Designing a minibinder against a Sec10-like helical bundle

The surface this binder covers runs across the target's helices, where nonpolar side chains lie among several arginines, and on to the exposed edge of a short strand. The target is an exocyst complex component Sec10-like alpha-helical bundle domain-containing protein from Pentapetalae. All structures and changes in binding described here come from computation, and none has been measured.

Target sequence: MFILSLTRVVASLSRVLEAAFNALEGLNKQAFLTELGTRLHKGLINHWQKFTFNASGGLRLKRDITEYGEFVHSFNAPSVDEKFEQLGIMANVFIVAPESLSTLFEGTPSIRGDAQRFIQLRDDYRSAKLASRLSSLWSS

Starting binder sequence: MSSSSSGFSPAVREFLDALEEKALYLLEQRDADSSDITPIGGSSSRTMTEEELDARFAEFLRAARQ

The 66-residue binder lays its long first helix across the target, pairs a short strand with the target's strand, and covers the area around target V16 and L24 with its second helix. Each candidate carries one or more edits to the binder and is compared with the incumbent, the best design up to that point.

What happens with S4G and E28A together? Predicted binding is about the same. Binder position 4, in the opening loop, has no lasting contact with the target as serine or glycine. In the first helix, E28 forms a salt bridge with target K50, whereas alanine only grazes target H47. That bridge appears dispensable, and the starting design stays.

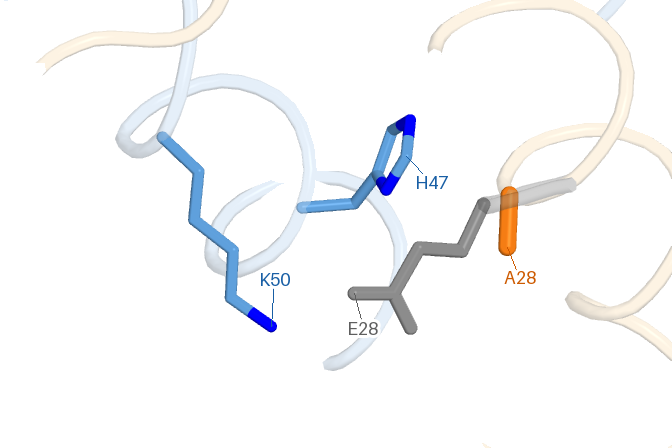
E28A beside target H47 and K50, with the old side chain gray, the new one orange and target residues blue, as in all the close-ups. Only one of the repeated predictions is pictured each time, with dashes for its possible hydrogen bonds; only those that persist from model to model count as bonds in the text.

How does E28S fare alongside I40H? The pair ranks worse and is dropped. The candidate cannot be placed reliably on the target, so its contacts are unknown. In the incumbent, binder I40 sits just past the strand, hydrogen bonding backbone to backbone with target K50 and resting against K50, F51 and T52. Since alanine is tolerated at 28, the more polar histidine at 40 is the likelier cause, though it is not tested alone.

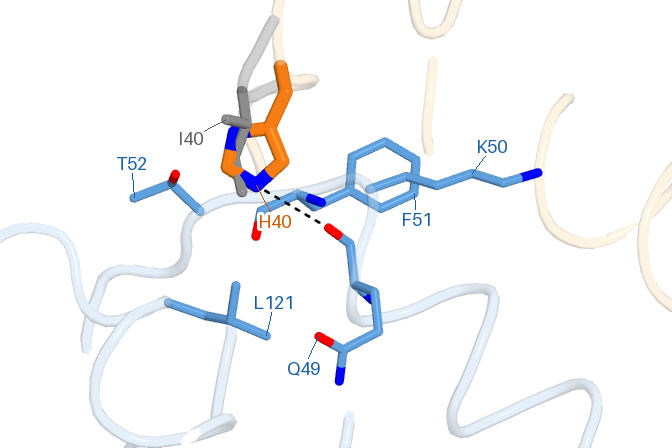
I40H near target K50, F51 and T52.

What does K22Y do in the first helix? This candidate is predicted to bind much more tightly and becomes the incumbent. The lysine lies against target L13, while the tyrosine covers V9, S12 and L13 and hydrogen bonds to S12. A broad ring with a hydroxyl plausibly suits this mostly nonpolar patch with a serine in it. The binder's second helix also gains contacts: E50 with target S12 and R15, and L53 with target V16.

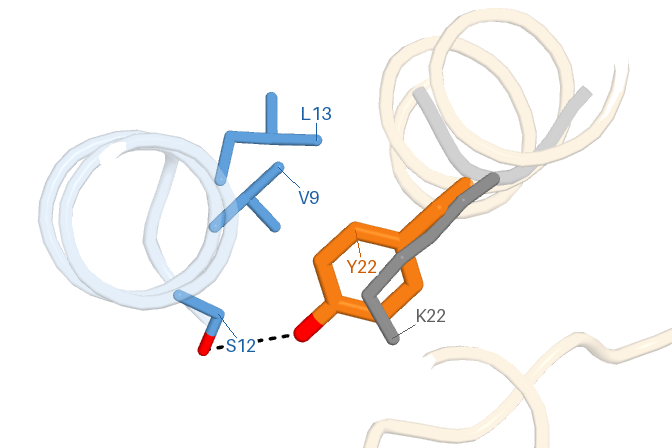
K22Y with target V9, S12 and L13.

Where do D17Y and L24T, both in the first helix, leave the design? Predicted binding is far weaker, and neither is kept. Binder D17 forms a salt bridge with target R39, which tyrosine hardly reaches. Binder L24 rests on target G43, where the smaller, more polar threonine makes only glancing contact. A glycine leaves a hollow on a helix surface, so the cost could come from leaving it unfilled, from losing the charge pair, or both.

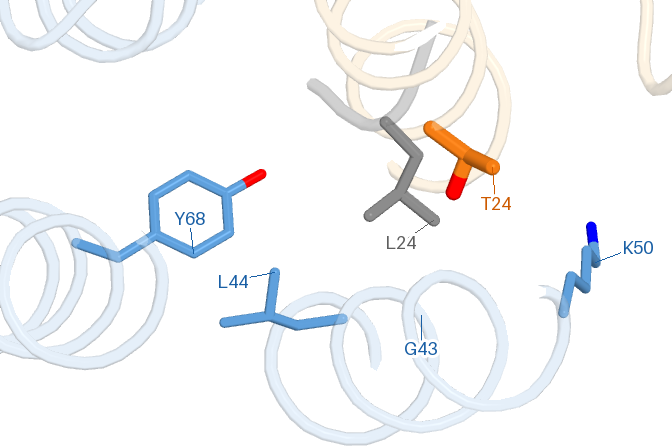
L24T near target G43, L44, K50 and Y68.

Does E50D, in the second helix, make a difference? It is predicted to be neutral, so the glutamate stays. E50 hydrogen bonds to target S12 and pairs with target R15. Aspartate keeps the charge but is one carbon shorter, and it only brushes S12. These polar contacts seem to contribute little.

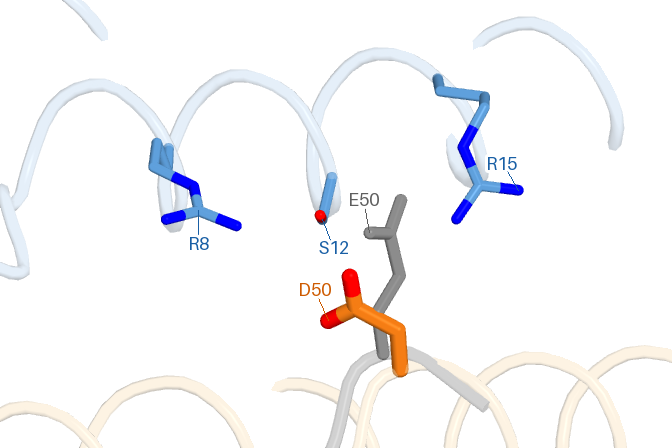
E50D with target R8, S12 and R15.

And L53I, one turn along that helix? It is predicted to be strongly deleterious and is discarded. Leucine fits against target S12 and V16, but isoleucine keeps no consistent contact, and binder E50 and D54 both lose their salt bridges to target R15. The two side chains are the same size, so shape is the likely explanation: isoleucine branches closer to the backbone and may unsettle how this helix sits.

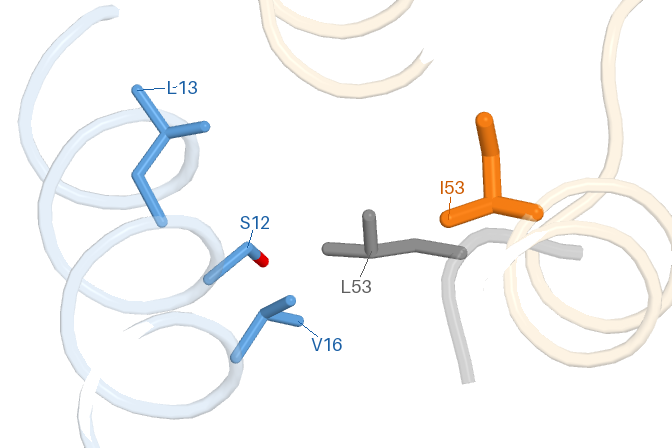
L53I with target S12, L13 and V16.

What comes of combining L24I with F57L? The candidate ranks better, and both edits are carried forward. Isoleucine at binder position 24 keeps the contact with target G43 and adds L44. In the second helix, leucine at 57 still meets target V16 and A20 but gives up the phenylalanine's contact with A19, while binder L61 gains target A23. Fuller coverage near the glycine or an easier fit over the alanines could account for the gain.

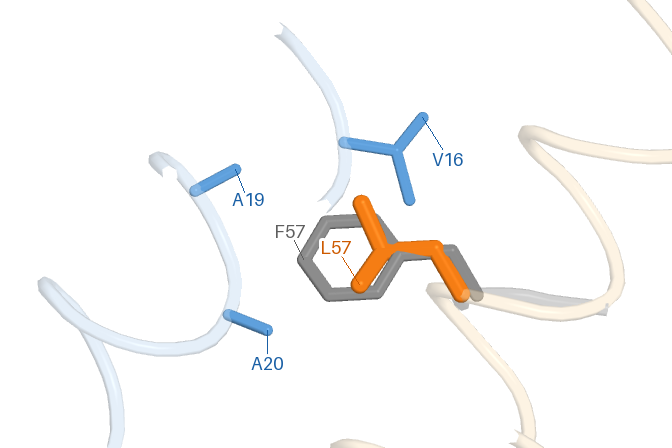
F57L with target V16, A19 and A20.

How do A32M and A64S affect the new incumbent? Predicted binding hardly moves, and neither is adopted. At the end of the first helix, methionine settles against target F51, which alanine scarcely reaches. Near the end of the second, serine loses the alanine's contact with target L24 and just skims A23. The effects may cancel, or both positions may be too peripheral to matter.

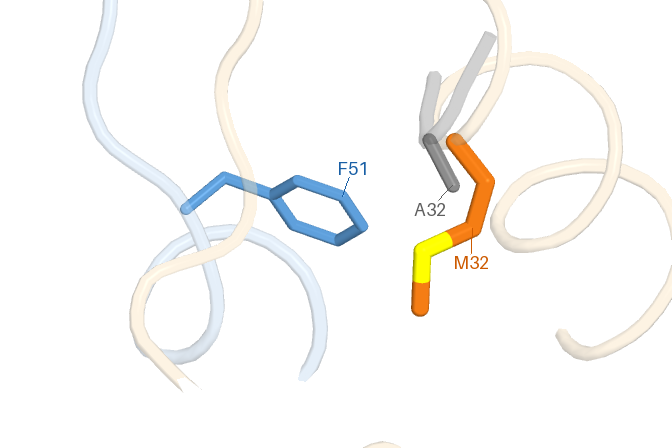
A32M beside target F51.

What about T38F with L57V? This pair is expected to hurt and is set aside. Strand position 38 keeps its backbone hydrogen bond to target T52, and the phenylalanine ring finds no new contact. Valine at 57 retains target V16 but loses A20, and binder E50 and L53 no longer rest against target S12. Valine may be too short here, although the edit at 38 could share the blame.

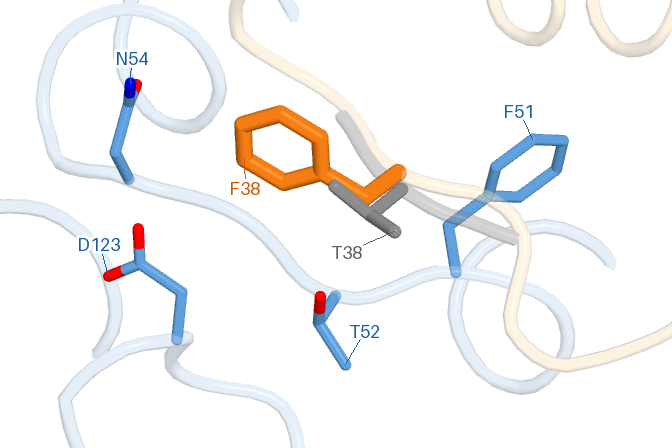
T38F near target F51, T52 and N54.

Does Q29A change anything? It ranks level with the incumbent, which stays. Neither side chain at this position in the first helix holds a contact with the target. Binder F60 gains contacts around target A20 and A23 as L61 and A64 lose theirs nearby, with no apparent net effect.

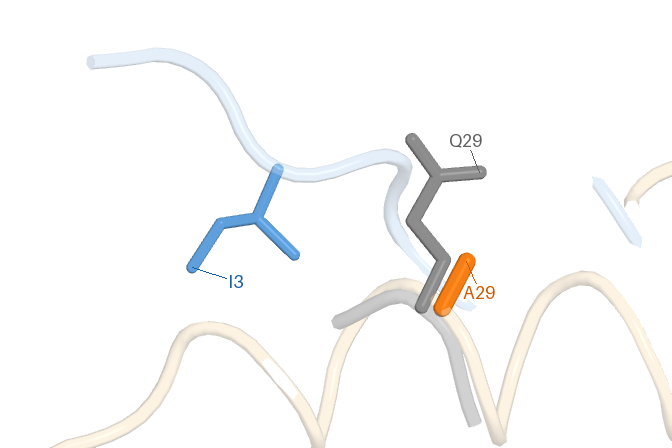
Q29A near target I3.

What follows from L26N, also in the first helix? It is predicted to be beneficial and joins the incumbent. Leucine touches target L4 and V9, while asparagine keeps only V9. Next door, binder L27 gains target H47 and loses Y68. These contacts do not explain the gain. One possibility is that a smaller, polar side chain sits more comfortably beside the target's N-terminal loop.

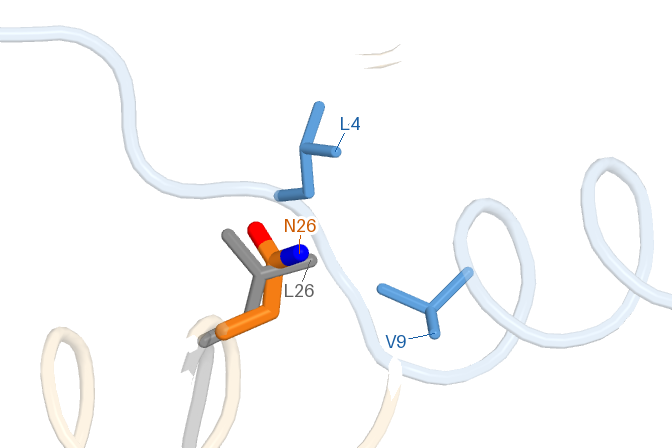
L26N with target L4 and V9.

How does a candidate with I24L, T38V and P39I compare? It is predicted to bind more weakly and is not retained. Returning to leucine at binder position 24 keeps target G43 but loses L44. On the strand, V38 preserves the backbone bond to target T52, and I39 meets target F51 as proline does. The lost L44 contact fits the earlier gain with isoleucine at 24, but the strand edits cannot be ruled out.

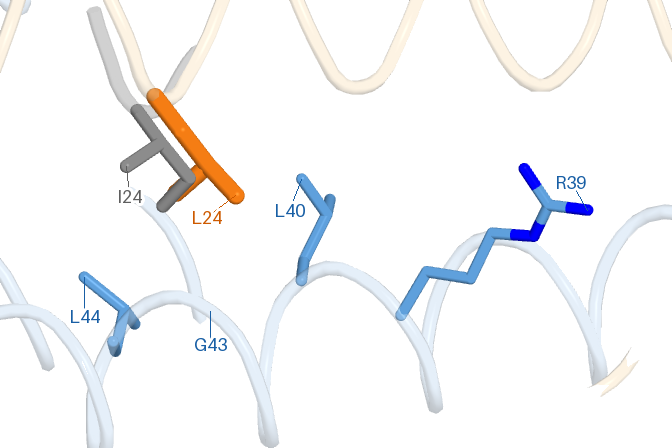
I24L with target R39, L40, G43 and L44.

What is the result of Q29A, P39Q and L61R together? The set is predicted to be neutral, leaving the incumbent in place. Binder A29 only grazes target I3, and Q39 maintains the contact with target F51. Arginine at 61 gives up the leucine's hold on target A23 and L24, but binder F60 picks up A20 and A23. That neighbour may compensate, which would explain why a charge is tolerated at this nonpolar edge.

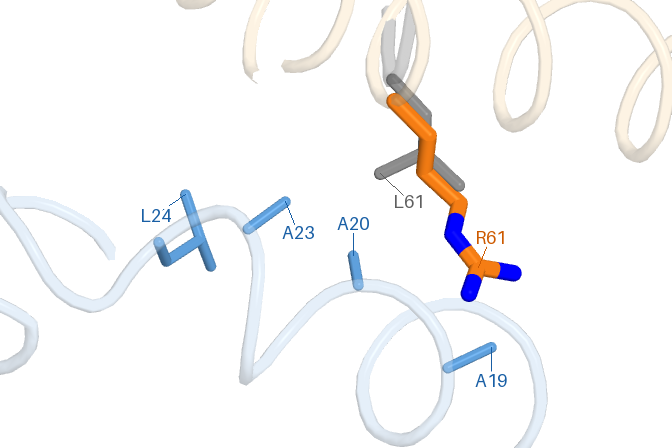
L61R with target A19, A20, A23 and L24.

What does S4G do on its own? Predicted binding is essentially unchanged, so serine remains. Neither residue engages the target, consistent with this end of the binder lying outside the interface.

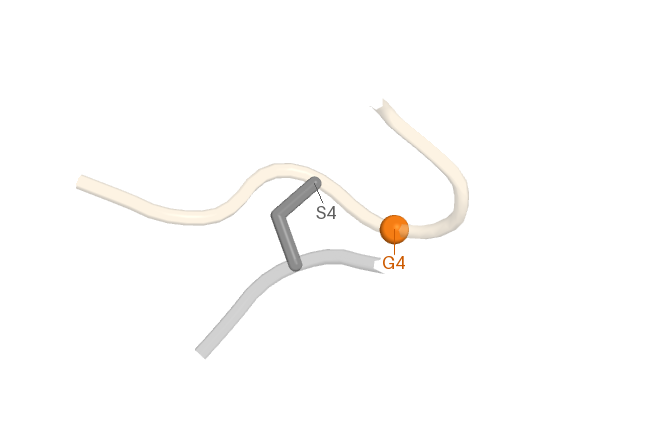
S4G, with the old binder laid onto the new pose and no target residue close enough to draw.

Does G41K, in the loop after the strand, have an effect? It is expected neither to help nor to hurt and is left out. Lysine, like glycine, finds no lasting partner on the target. Elsewhere, binder R30 loses contact with target I3 at no evident cost.

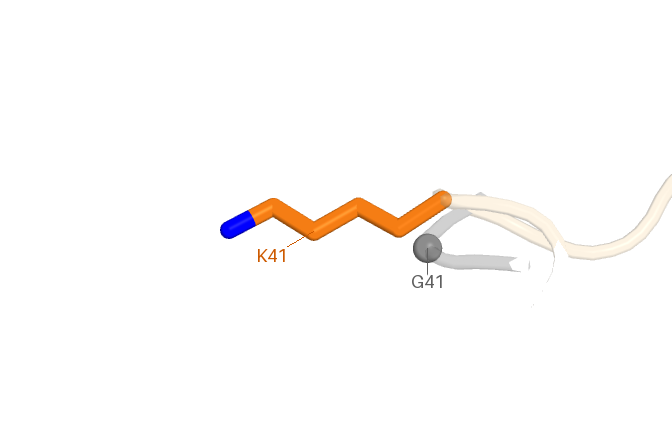
G41K, with no target residue close enough to draw.

How does P39L fare alone? It ranks about the same, and proline stays. Leucine keeps the strand's contact with target F51 and extends it to K50. The extra coverage brings no clear predicted benefit, suggesting that this position is fairly permissive.

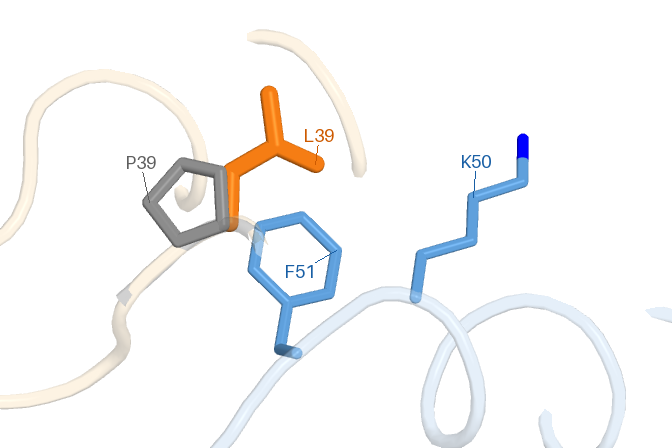
P39L with target K50 and F51.

What happens when L27A, I37M and P39L come together? Predicted binding is stronger, and all three are kept. In the first helix, alanine at 27 gives up the leucine's contacts with target L6 and D64 and only brushes H47 and Y68. Binder R30 now reaches target L6 and hydrogen bonds to Y68 and the backbone of L4, perhaps using the freed space. On the strand, M37 keeps target F51 and F53 and trades G57 for R60, while L39 again meets K50 and F51. Because P39L alone is neutral, the gain probably involves L27A, I37M or the combination.

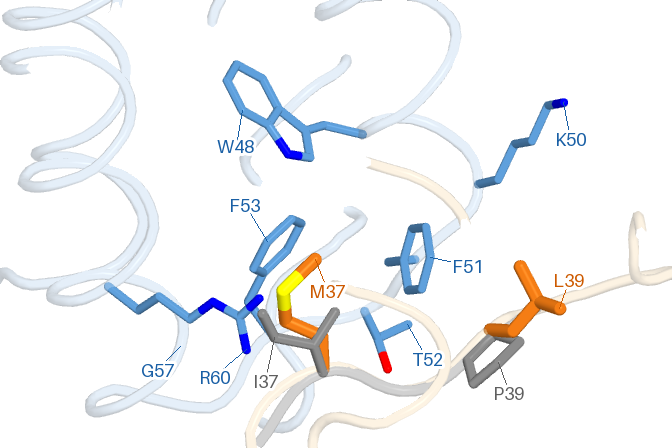
I37M and P39L with target K50, F51, F53, G57 and R60.

This candidate is the best overall. It carries K22Y, L24I, L26N, L27A, I37M, P39L and F57L, ranks far better than the starting design, and has a confidently predicted interface.

Final binder sequence: MSSSSSGFSPAVREFLDALEEYAIYNAEQRDADSSDMTLIGGSSSRTMTEEELDARLAEFLRAARQ

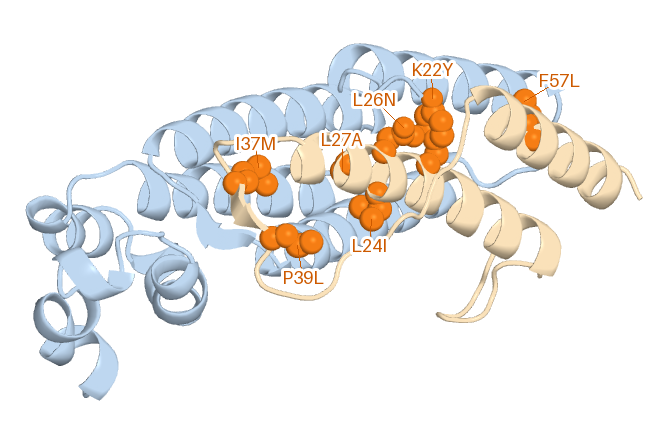
The whole final complex, with the target pale blue, the binder pale orange and side chains that differ from the start shown as orange spheres.

For this target, the predictions favor nonpolar side chains closely matched to the shape of its helices. The clearest cases are tyrosine at binder position 22, over target V9, S12 and L13, and leucine at 53, against target S12 and V16. Asparagine is preferred to leucine at 26. Isoleucine at 24, leucine at 57, and alanine at 27 with methionine at 37 are also favored, though only as parts of combined edits.

The modelled interface further rests on binder F8, V12, F15, L16 and L19 around target F32, on binder D17 and E20 pairing with target R39, and on backbone hydrogen bonds from binder positions 36, 38 and 40 to the target's strand region. None of these is tested in isolation. Binder positions 4, 29, 39, 41 and 50 tolerate the single edits tried, and the salt bridge from 28 appears optional.

The predictions argue most firmly against isoleucine at 53. They also suggest caution with threonine at 24, valine at 57, histidine at 40, and replacing D17 or T38, each of which occurs only alongside other edits in candidates predicted to bind more weakly.